Designing a minibinder for Gallaecimonas YfcL

Our starting design is a helical minibinder of 63 residues, set against the YfcL protein of Gallaecimonas, or possibly one domain of it.

Target: MAYQQFLDNIQTQLDDLVVTGSDDDLFASGYLQGHVSLSAGQYELEETEPQVAELKVRVKASLNKAIEAGELNPQDQALVVGLWERVSQ

Starting binder: PEESILSRIKEVIKTLQEEGKPIDIESIIEYLEENDLDELAELVKNSPELQPFLEYLIKALNQ

Structure prediction before any mutation:
Amino acid sequence: MAYQQFLDNIQTQLDDLVVTGSDDDLFASGYLQGHVSLSAGQYELEETEPQVAELKVRVKASLNKAIEAGELNPQDQALVVGLWERVSQ
Amino acid sequence: PEESILSRIKEVIKTLQEEGKPIDIESIIEYLEENDLDELAELVKNSPELQPFLEYLIKALNQ
């Protein structure tokens, strides 16, 4: 899957969930979008050729760092991680 | 159950909405600092992941 198409598919899925999902889905979607956006933006700063596999590594690392910093309790962690697995197929 | 950063942010946003206050990052930080949640306010300021998250939420809530 091409890199930009992968990002577009994630964005589309998250936007749809914001409209159709619960309040928990809204906040989990926004939280995940923040990590994806940050990781994708770092590629732009590095001026390297972006790749889907590398973006997935960076997003997972970004989520793990936030979890270690105490941003999510176990319940919210499960929601955000599950959502990432769903949208990053 | 312990409160998370995410659940606290949900509560702040609901409170700002109920009070008719603007929903933006500055208002969220000010609310946190005024309500003895300075540690969370510092996390919002210092966590680069939280800035795009809050921007996304604010746009969604203002649609």

The binder meets the target mainly through its first and fourth helices. Helix 1 runs past the target's E71 and L72 toward D24 and F27, while helix 4 lies along the target's helical surface from L26 to H35. All structures and binding effects here are model predictions, and experiments might show something different. Mutations are always in the binder, and each mutant is built from and compared with the current lead, initially the starting design.

1. Binder K10 forms a salt bridge with target D24, and both K10 and L57 rest against target F27, with L57 also reaching L26. Does K10->A + L57->P weaken or strengthen the binder's grip? Result: the predicted grip is far weaker, and the starting design remains the current lead. The mutant cannot be placed reliably on the target. Alanine gives up the charge and proline tends to disrupt helices, so either could be responsible.

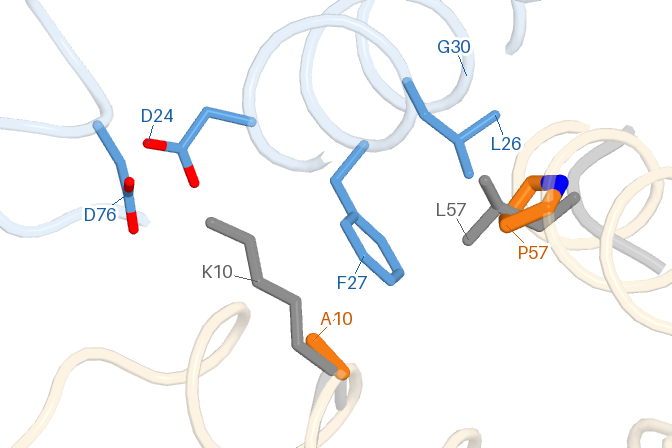
K10->A + L57->P laid onto the earlier pose near target D24, L26 and F27, with old side chains gray, new ones orange and target residues blue. Each close-up shows one of several predicted models, with close polar atoms joined by dashes; the text counts only contacts that most of the models share.

2. Binder I5 touches target E71 and shares a backbone hydrogen bond with it, while K45 has no lasting target contact. With I5->T + K45->E, would the complex be more or less stable? Result: far more stable in the model, and both mutations go forward. T5 keeps the E71 contacts and adds a backbone hydrogen bond to target G70. A smaller, polar side chain may let the backbone settle against this loop, though E45, still without contacts, could contribute indirectly.

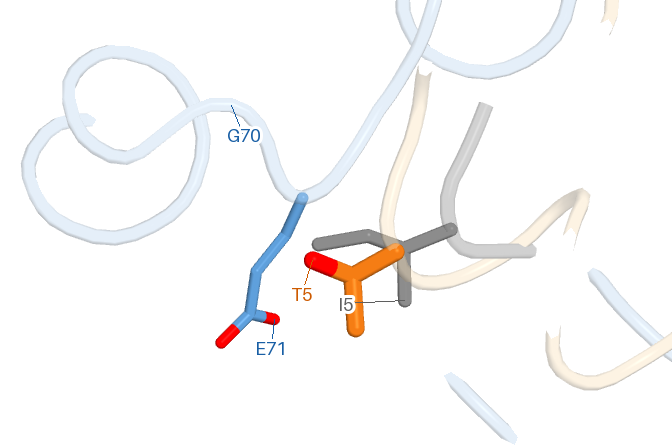
I5->T beside target G70 and E71.

3. Binder L6 nestles among target Y31, L72 and D76 and makes a backbone hydrogen bond to E71. Binder F53 covers target F27, G30 and Y31. What does L6->S + F53->L do to affinity? Result: predicted affinity falls sharply, so the current lead stays. No dependable binding position emerges. Both replacements are smaller, and probably leave too little nonpolar surface around the target's aromatic rings.

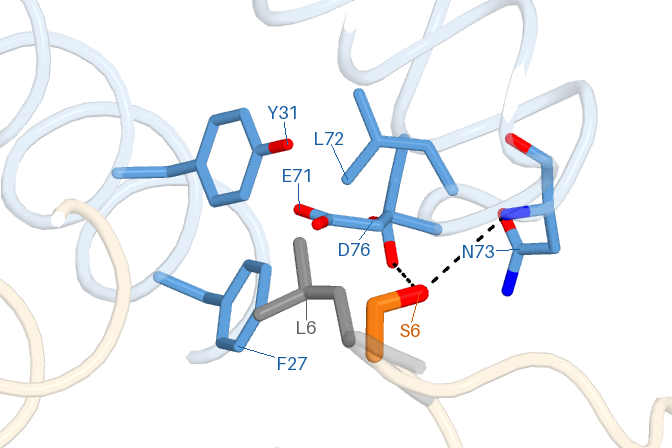
L6->S with target F27, Y31, L72 and D76.

4. Binder L50 touches target Y31 and E71. Binder Y56 lies over target V18, G30 and Q33 and hydrogen-bonds to D15. Is the grip looser or tighter with L50->M + Y56->V? Result: looser, as computed, and the mutant is dropped. M50 only grazes target E71, V56 loses target D15 and V18, and binder L6 leaves target Y31. Valine seems too short to span this patch, although the methionine may share the cost.

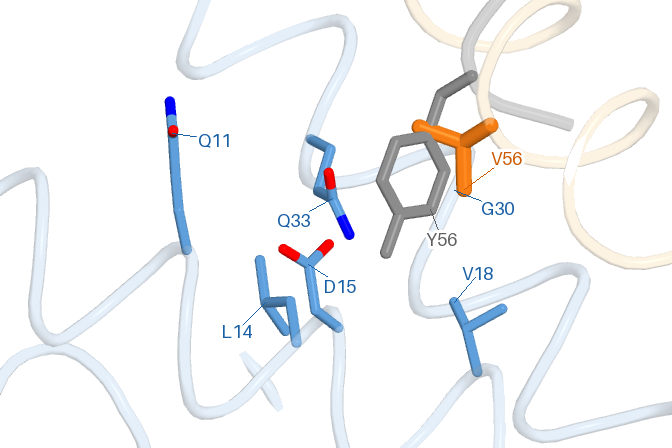
Y56->V with target D15, V18, G30 and Q33.

5. Binder K10 now pairs with target D76 and leans on F27, while binder Y56 has its hydrogen bond to target D15. How stable would the complex be with K10->L + Y56->F? Result: much less stable by prediction, leaving the current lead in place. F56 keeps the ring contacts without the hydrogen bond. L10 loses the salt bridge and shifts to target D23 and L26, and binder T5 loses its bond to target G70. Removing a positive charge from this acidic area is a plausible cause, but the mutations are not separated.

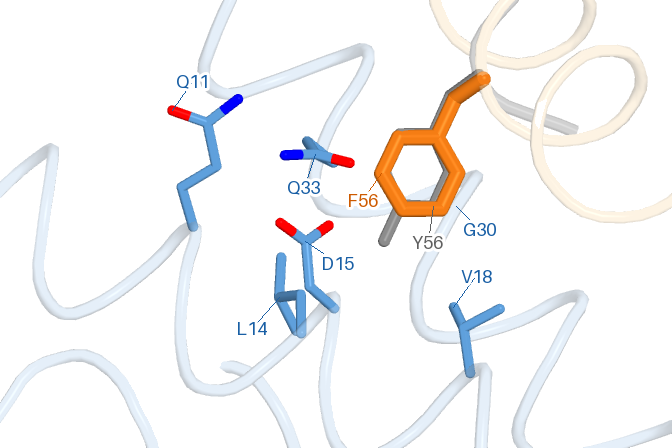
Y56->F with target D15, V18, G30 and Q33.

6. Binder E3 makes no regular contact, and T5 holds the backbone of target G70 and E71. Does E3->T + T5->R raise or lower affinity? Result: it lowers the modelled affinity greatly, and neither mutation is kept. T3 stays clear of the target. R5 gains a salt bridge to target E71 but loses the G70 bond, and binder residues 48 to 50 lose contacts with target Y31, H35 and L38. The new charge pair apparently cannot make up for a poorer overall fit.

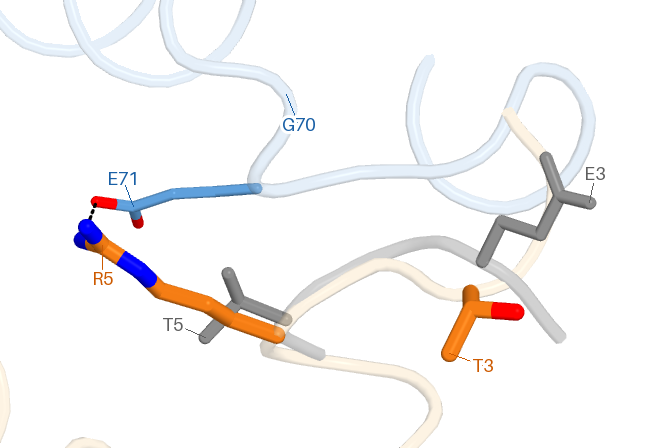
E3->T + T5->R near target G70 and E71.

7. Binder L6 touches target Y31, L72 and D76, binder K10 meets target F27 and D76, and binder L57 meets target L26 and F27. What becomes of the grip with L6->A + K10->N + L57->M? Result: it is predicted to weaken severely, so the current lead holds. The model finds no trustworthy arrangement for the complex. Lost bulk at 6 and lost charge at 10 are likely costs, while the effect of methionine is unknown.

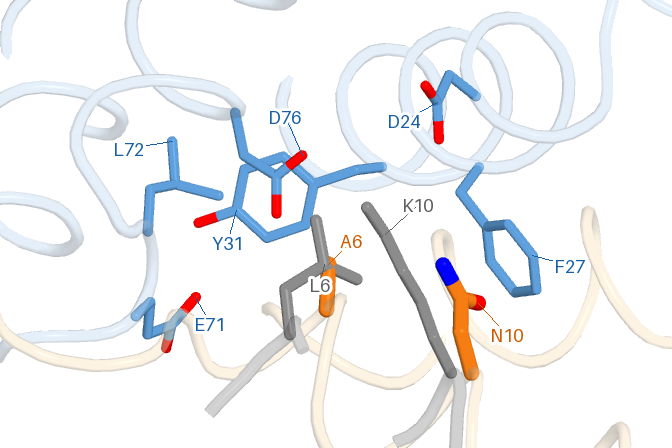
L6->A + K10->N laid onto the earlier pose near target D24, F27, L72 and D76.

8. Binder K14 has no persistent partner, and binder E49 touches target H35 while sitting near the similarly charged E71. Would K14->Y + E49->H stabilize or destabilize the complex? Result: the computed complex is more stable, and this mutant becomes the current lead. Y14 reaches target F27. H49 contacts target Y31, H35 and L38 and hydrogen-bonds to E71, while binder S7 gains a bond to target N73. Relief of charge repulsion and added ring contacts may both help.

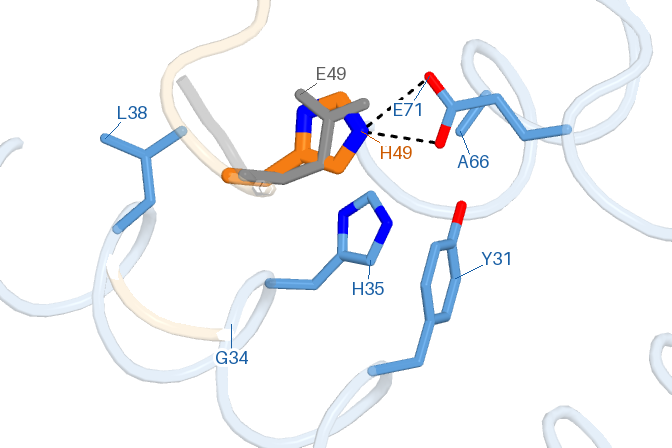
E49->H with target Y31, H35, L38 and E71.

9. Binder L6 sits against target L72 and D76, and binder P52 against target G34 and S37. Where does affinity go with L6->R + P52->D? Result: steeply down in the prediction, and the mutant is set aside. R6 forms salt bridges with target D24 and D76 but gives up L72 and the E71 backbone bond. Binder K10 loses target D24 and F27, and D52 only brushes the surface. Arginine seems to compete with K10 while vacating the leucine's site.

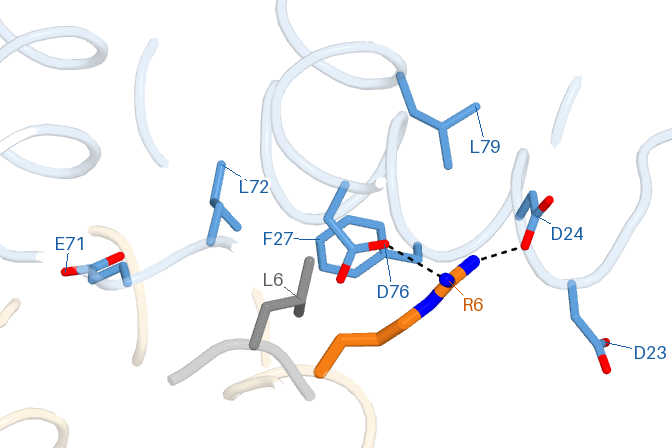
L6->R with target D24, F27, L72 and D76.

10. Binder L6 still adjoins target L72 and D76, and binder F53 lies on target G30 and Y31. Does L6->W + F53->Y strengthen or weaken the grip? Result: the expected grip is much weaker, and the current lead is unchanged. No convincing bound structure appears. Tryptophan may crowd the site or the tyrosine hydroxyl may be awkward to bury, but there are no contacts to decide the matter.

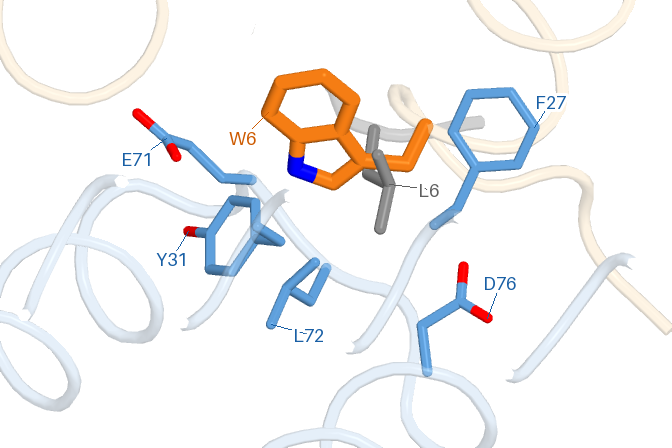
L6->W with target F27, E71, L72 and D76.

11. Binder I25 and L32, in helix 2, make no sustained target contact, while binder L57 touches target L26 and F27. With I25->M + L32->M + L57->I, is the complex more or less stable? Result: more stable, the model predicts, and all three go forward. I57 keeps the same partners and neither methionine engages the target. Binder Y56 gains target S29, while binder S7 loses its bond to target N73. These contacts do not clearly explain the gain.

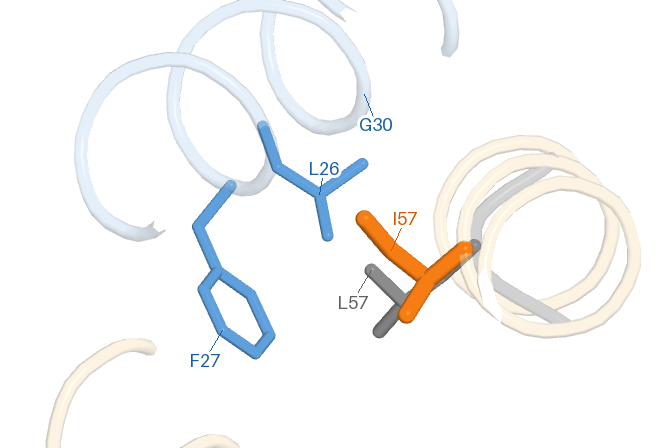
L57->I with target L26, F27 and G30.

12. Binder P48, in a loop, touches target L38. Binder Y56 hydrogen-bonds to target D15 and the L14 backbone and covers V18, S29, G30 and Q33. What does P48->G + Y56->F do to affinity? Result: predicted affinity rises, giving a new current lead. G48 hardly meets the target. F56 trades the hydrogen bonds for a nonpolar contact with target L14, and binder S7 regains target N73. The ring appears to matter more than the hydroxyl, and glycine may let the helix adjust. This suggests that K10->L was the main problem in mutant 5.

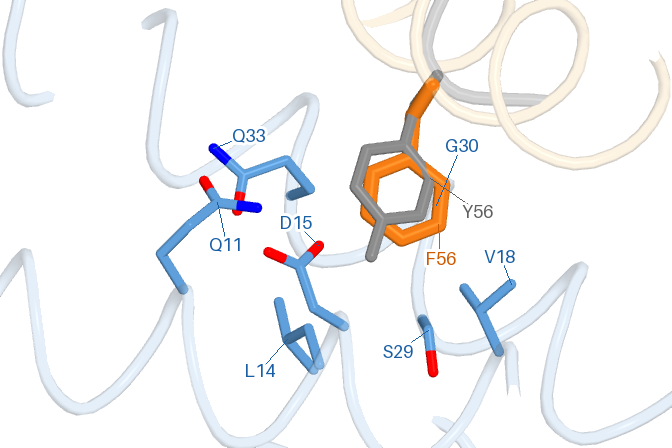
Y56->F with target L14, D15, V18, S29, G30 and Q33.

13. Binder H49 spans target Y31, G34, H35 and L38 and hydrogen-bonds to E71. Binder L50 skims target Y31 and E71, and binder P52 meets target G34 and S37. How does the grip respond to H49->F + L50->K + P52->E? Result: it weakens greatly in the model, and all three are discarded. F49 loses target L38 and E71, K50 forms a salt bridge with E71, and E52 loses contact. The lysine may be a poor substitute for the histidine's hydrogen bond, which phenylalanine cannot make.

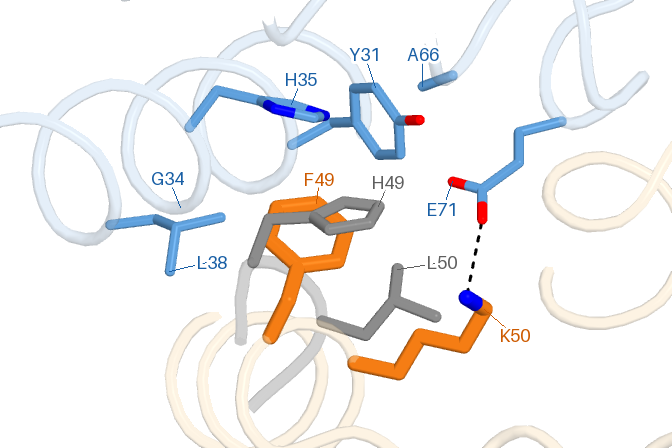
H49->F + L50->K with target Y31, H35, L38 and E71.

14. Binder E19 has no steady partner, and P52 rests on target G34 and S37. Would E19->Q + P52->E make the complex more or less stable? Result: about equally stable by prediction, so the current lead is retained. Q19 stays out of contact and E52 keeps the proline's partners. Position 52 seems tolerant, which points toward the other mutations in mutant 13.

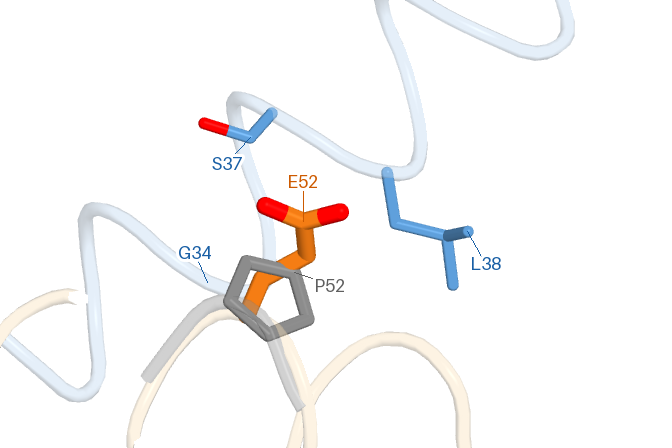
P52->E with target G34, S37 and L38.

15. Binder F53 covers target F27, G30 and Y31, and binder F56 covers target L14, V18, S29, G30 and Q33. Does affinity rise or fall with F53->Y + F56->A? Result: computed affinity falls a long way, and the current lead stands. Y53 keeps the same partners, but A56 only just reaches target G30 and Q33. Removing the ring at 56 is the likelier cause, though tyrosine is not tested alone.

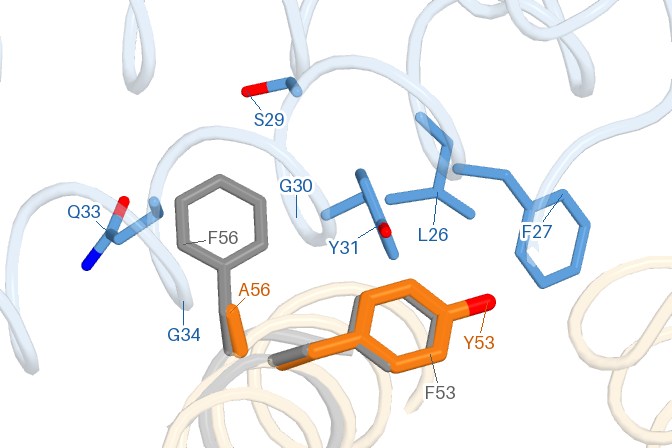
F53->Y + F56->A with target F27, S29, G30, Y31 and Q33.

16. Binder K10 bridges target D24 and D76, binder P52 touches target G34 and S37, and binder F53 meets target F27, G30 and Y31. Is the grip stronger or weaker with K10->R + P52->E + F53->L? Result: weaker, as modelled, and the mutant is not kept. R10 retains target D76 but loses D24. E52 moves to target L38, and L53 leaves target F27 and G30 for G34 and H35. Helix 4 appears to slide, perhaps because leucine fills the flat site poorly.

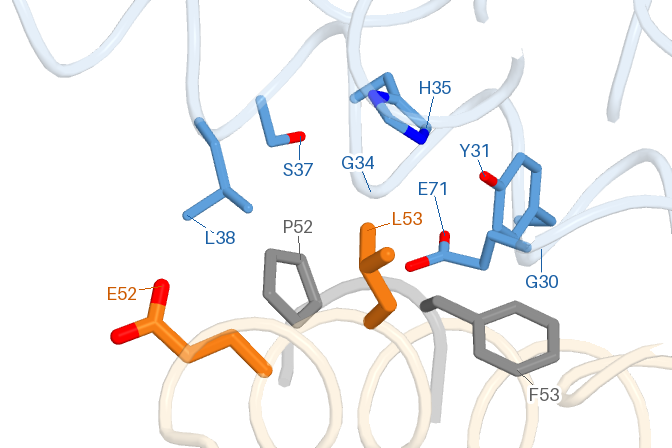
P52->E + F53->L with target G30, Y31, G34, H35 and L38.

17. Binder K10 pairs with target D24 and D76, while binder F53 and F56 both lie over target G30. Would K10->E + F53->I + F56->T leave the complex more or less stable? Result: far less stable in the prediction, so the current lead remains. E10 now faces the target's aspartates with a like charge. I53 shifts toward target H35 and L38, and T56 keeps only target G30 and Q33. Repulsion and the loss of the rings probably both contribute.

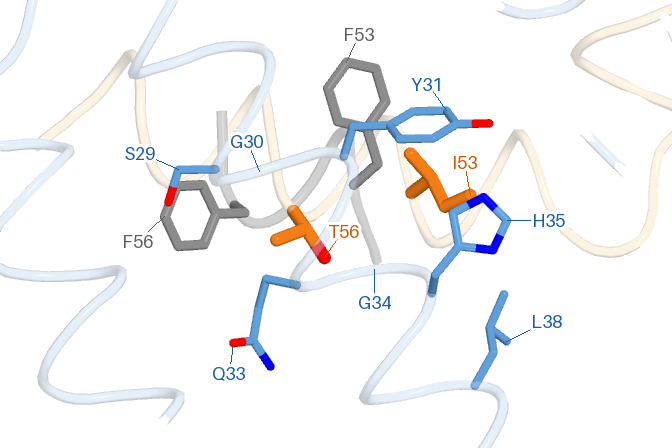
F53->I + F56->T with target G30, Y31, Q33, H35 and L38.

The best design overall is mutant 12, which carries I5->T + K14->Y + I25->M + L32->M + K45->E + P48->G + E49->H + Y56->F + L57->I. It is predicted to bind far better than the start, with a confidently modelled interface.

Final binder: PEESTLSRIKEVIYTLQEEGKPIDMESIIEYMEENDLDELAELVENSGHLQPFLEFIIKALNQ

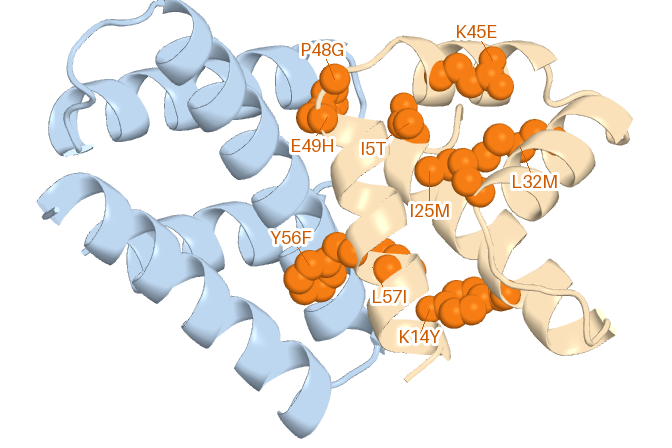
The final complex, with the target pale blue, the binder pale orange and side chains that differ from the start as orange spheres.

So what does this target want? On binder helix 4, the predictions favor phenylalanines at 53 and 56, lying over the space that target G30 leaves open, and leucine or isoleucine at 57 against target L26 and F27. They favor histidine at 49, which can both lie against target Y31 and H35 and hydrogen-bond to E71. Position 52 is more forgiving.

On binder helix 1, they favor threonine at 5 along the backbone of target G70 and E71, leucine at 6 against target L72, lysine at 10 between target D24 and D76, and tyrosine at 14 beside target F27.

Because the mutations came in groups, these preferences are inferences. The predictions argue against shrinking the binder's rings at 53 and 56, replacing L6, removing or reversing the charge at 10, putting proline at 57, and adding salt bridges at the expense of an existing close fit.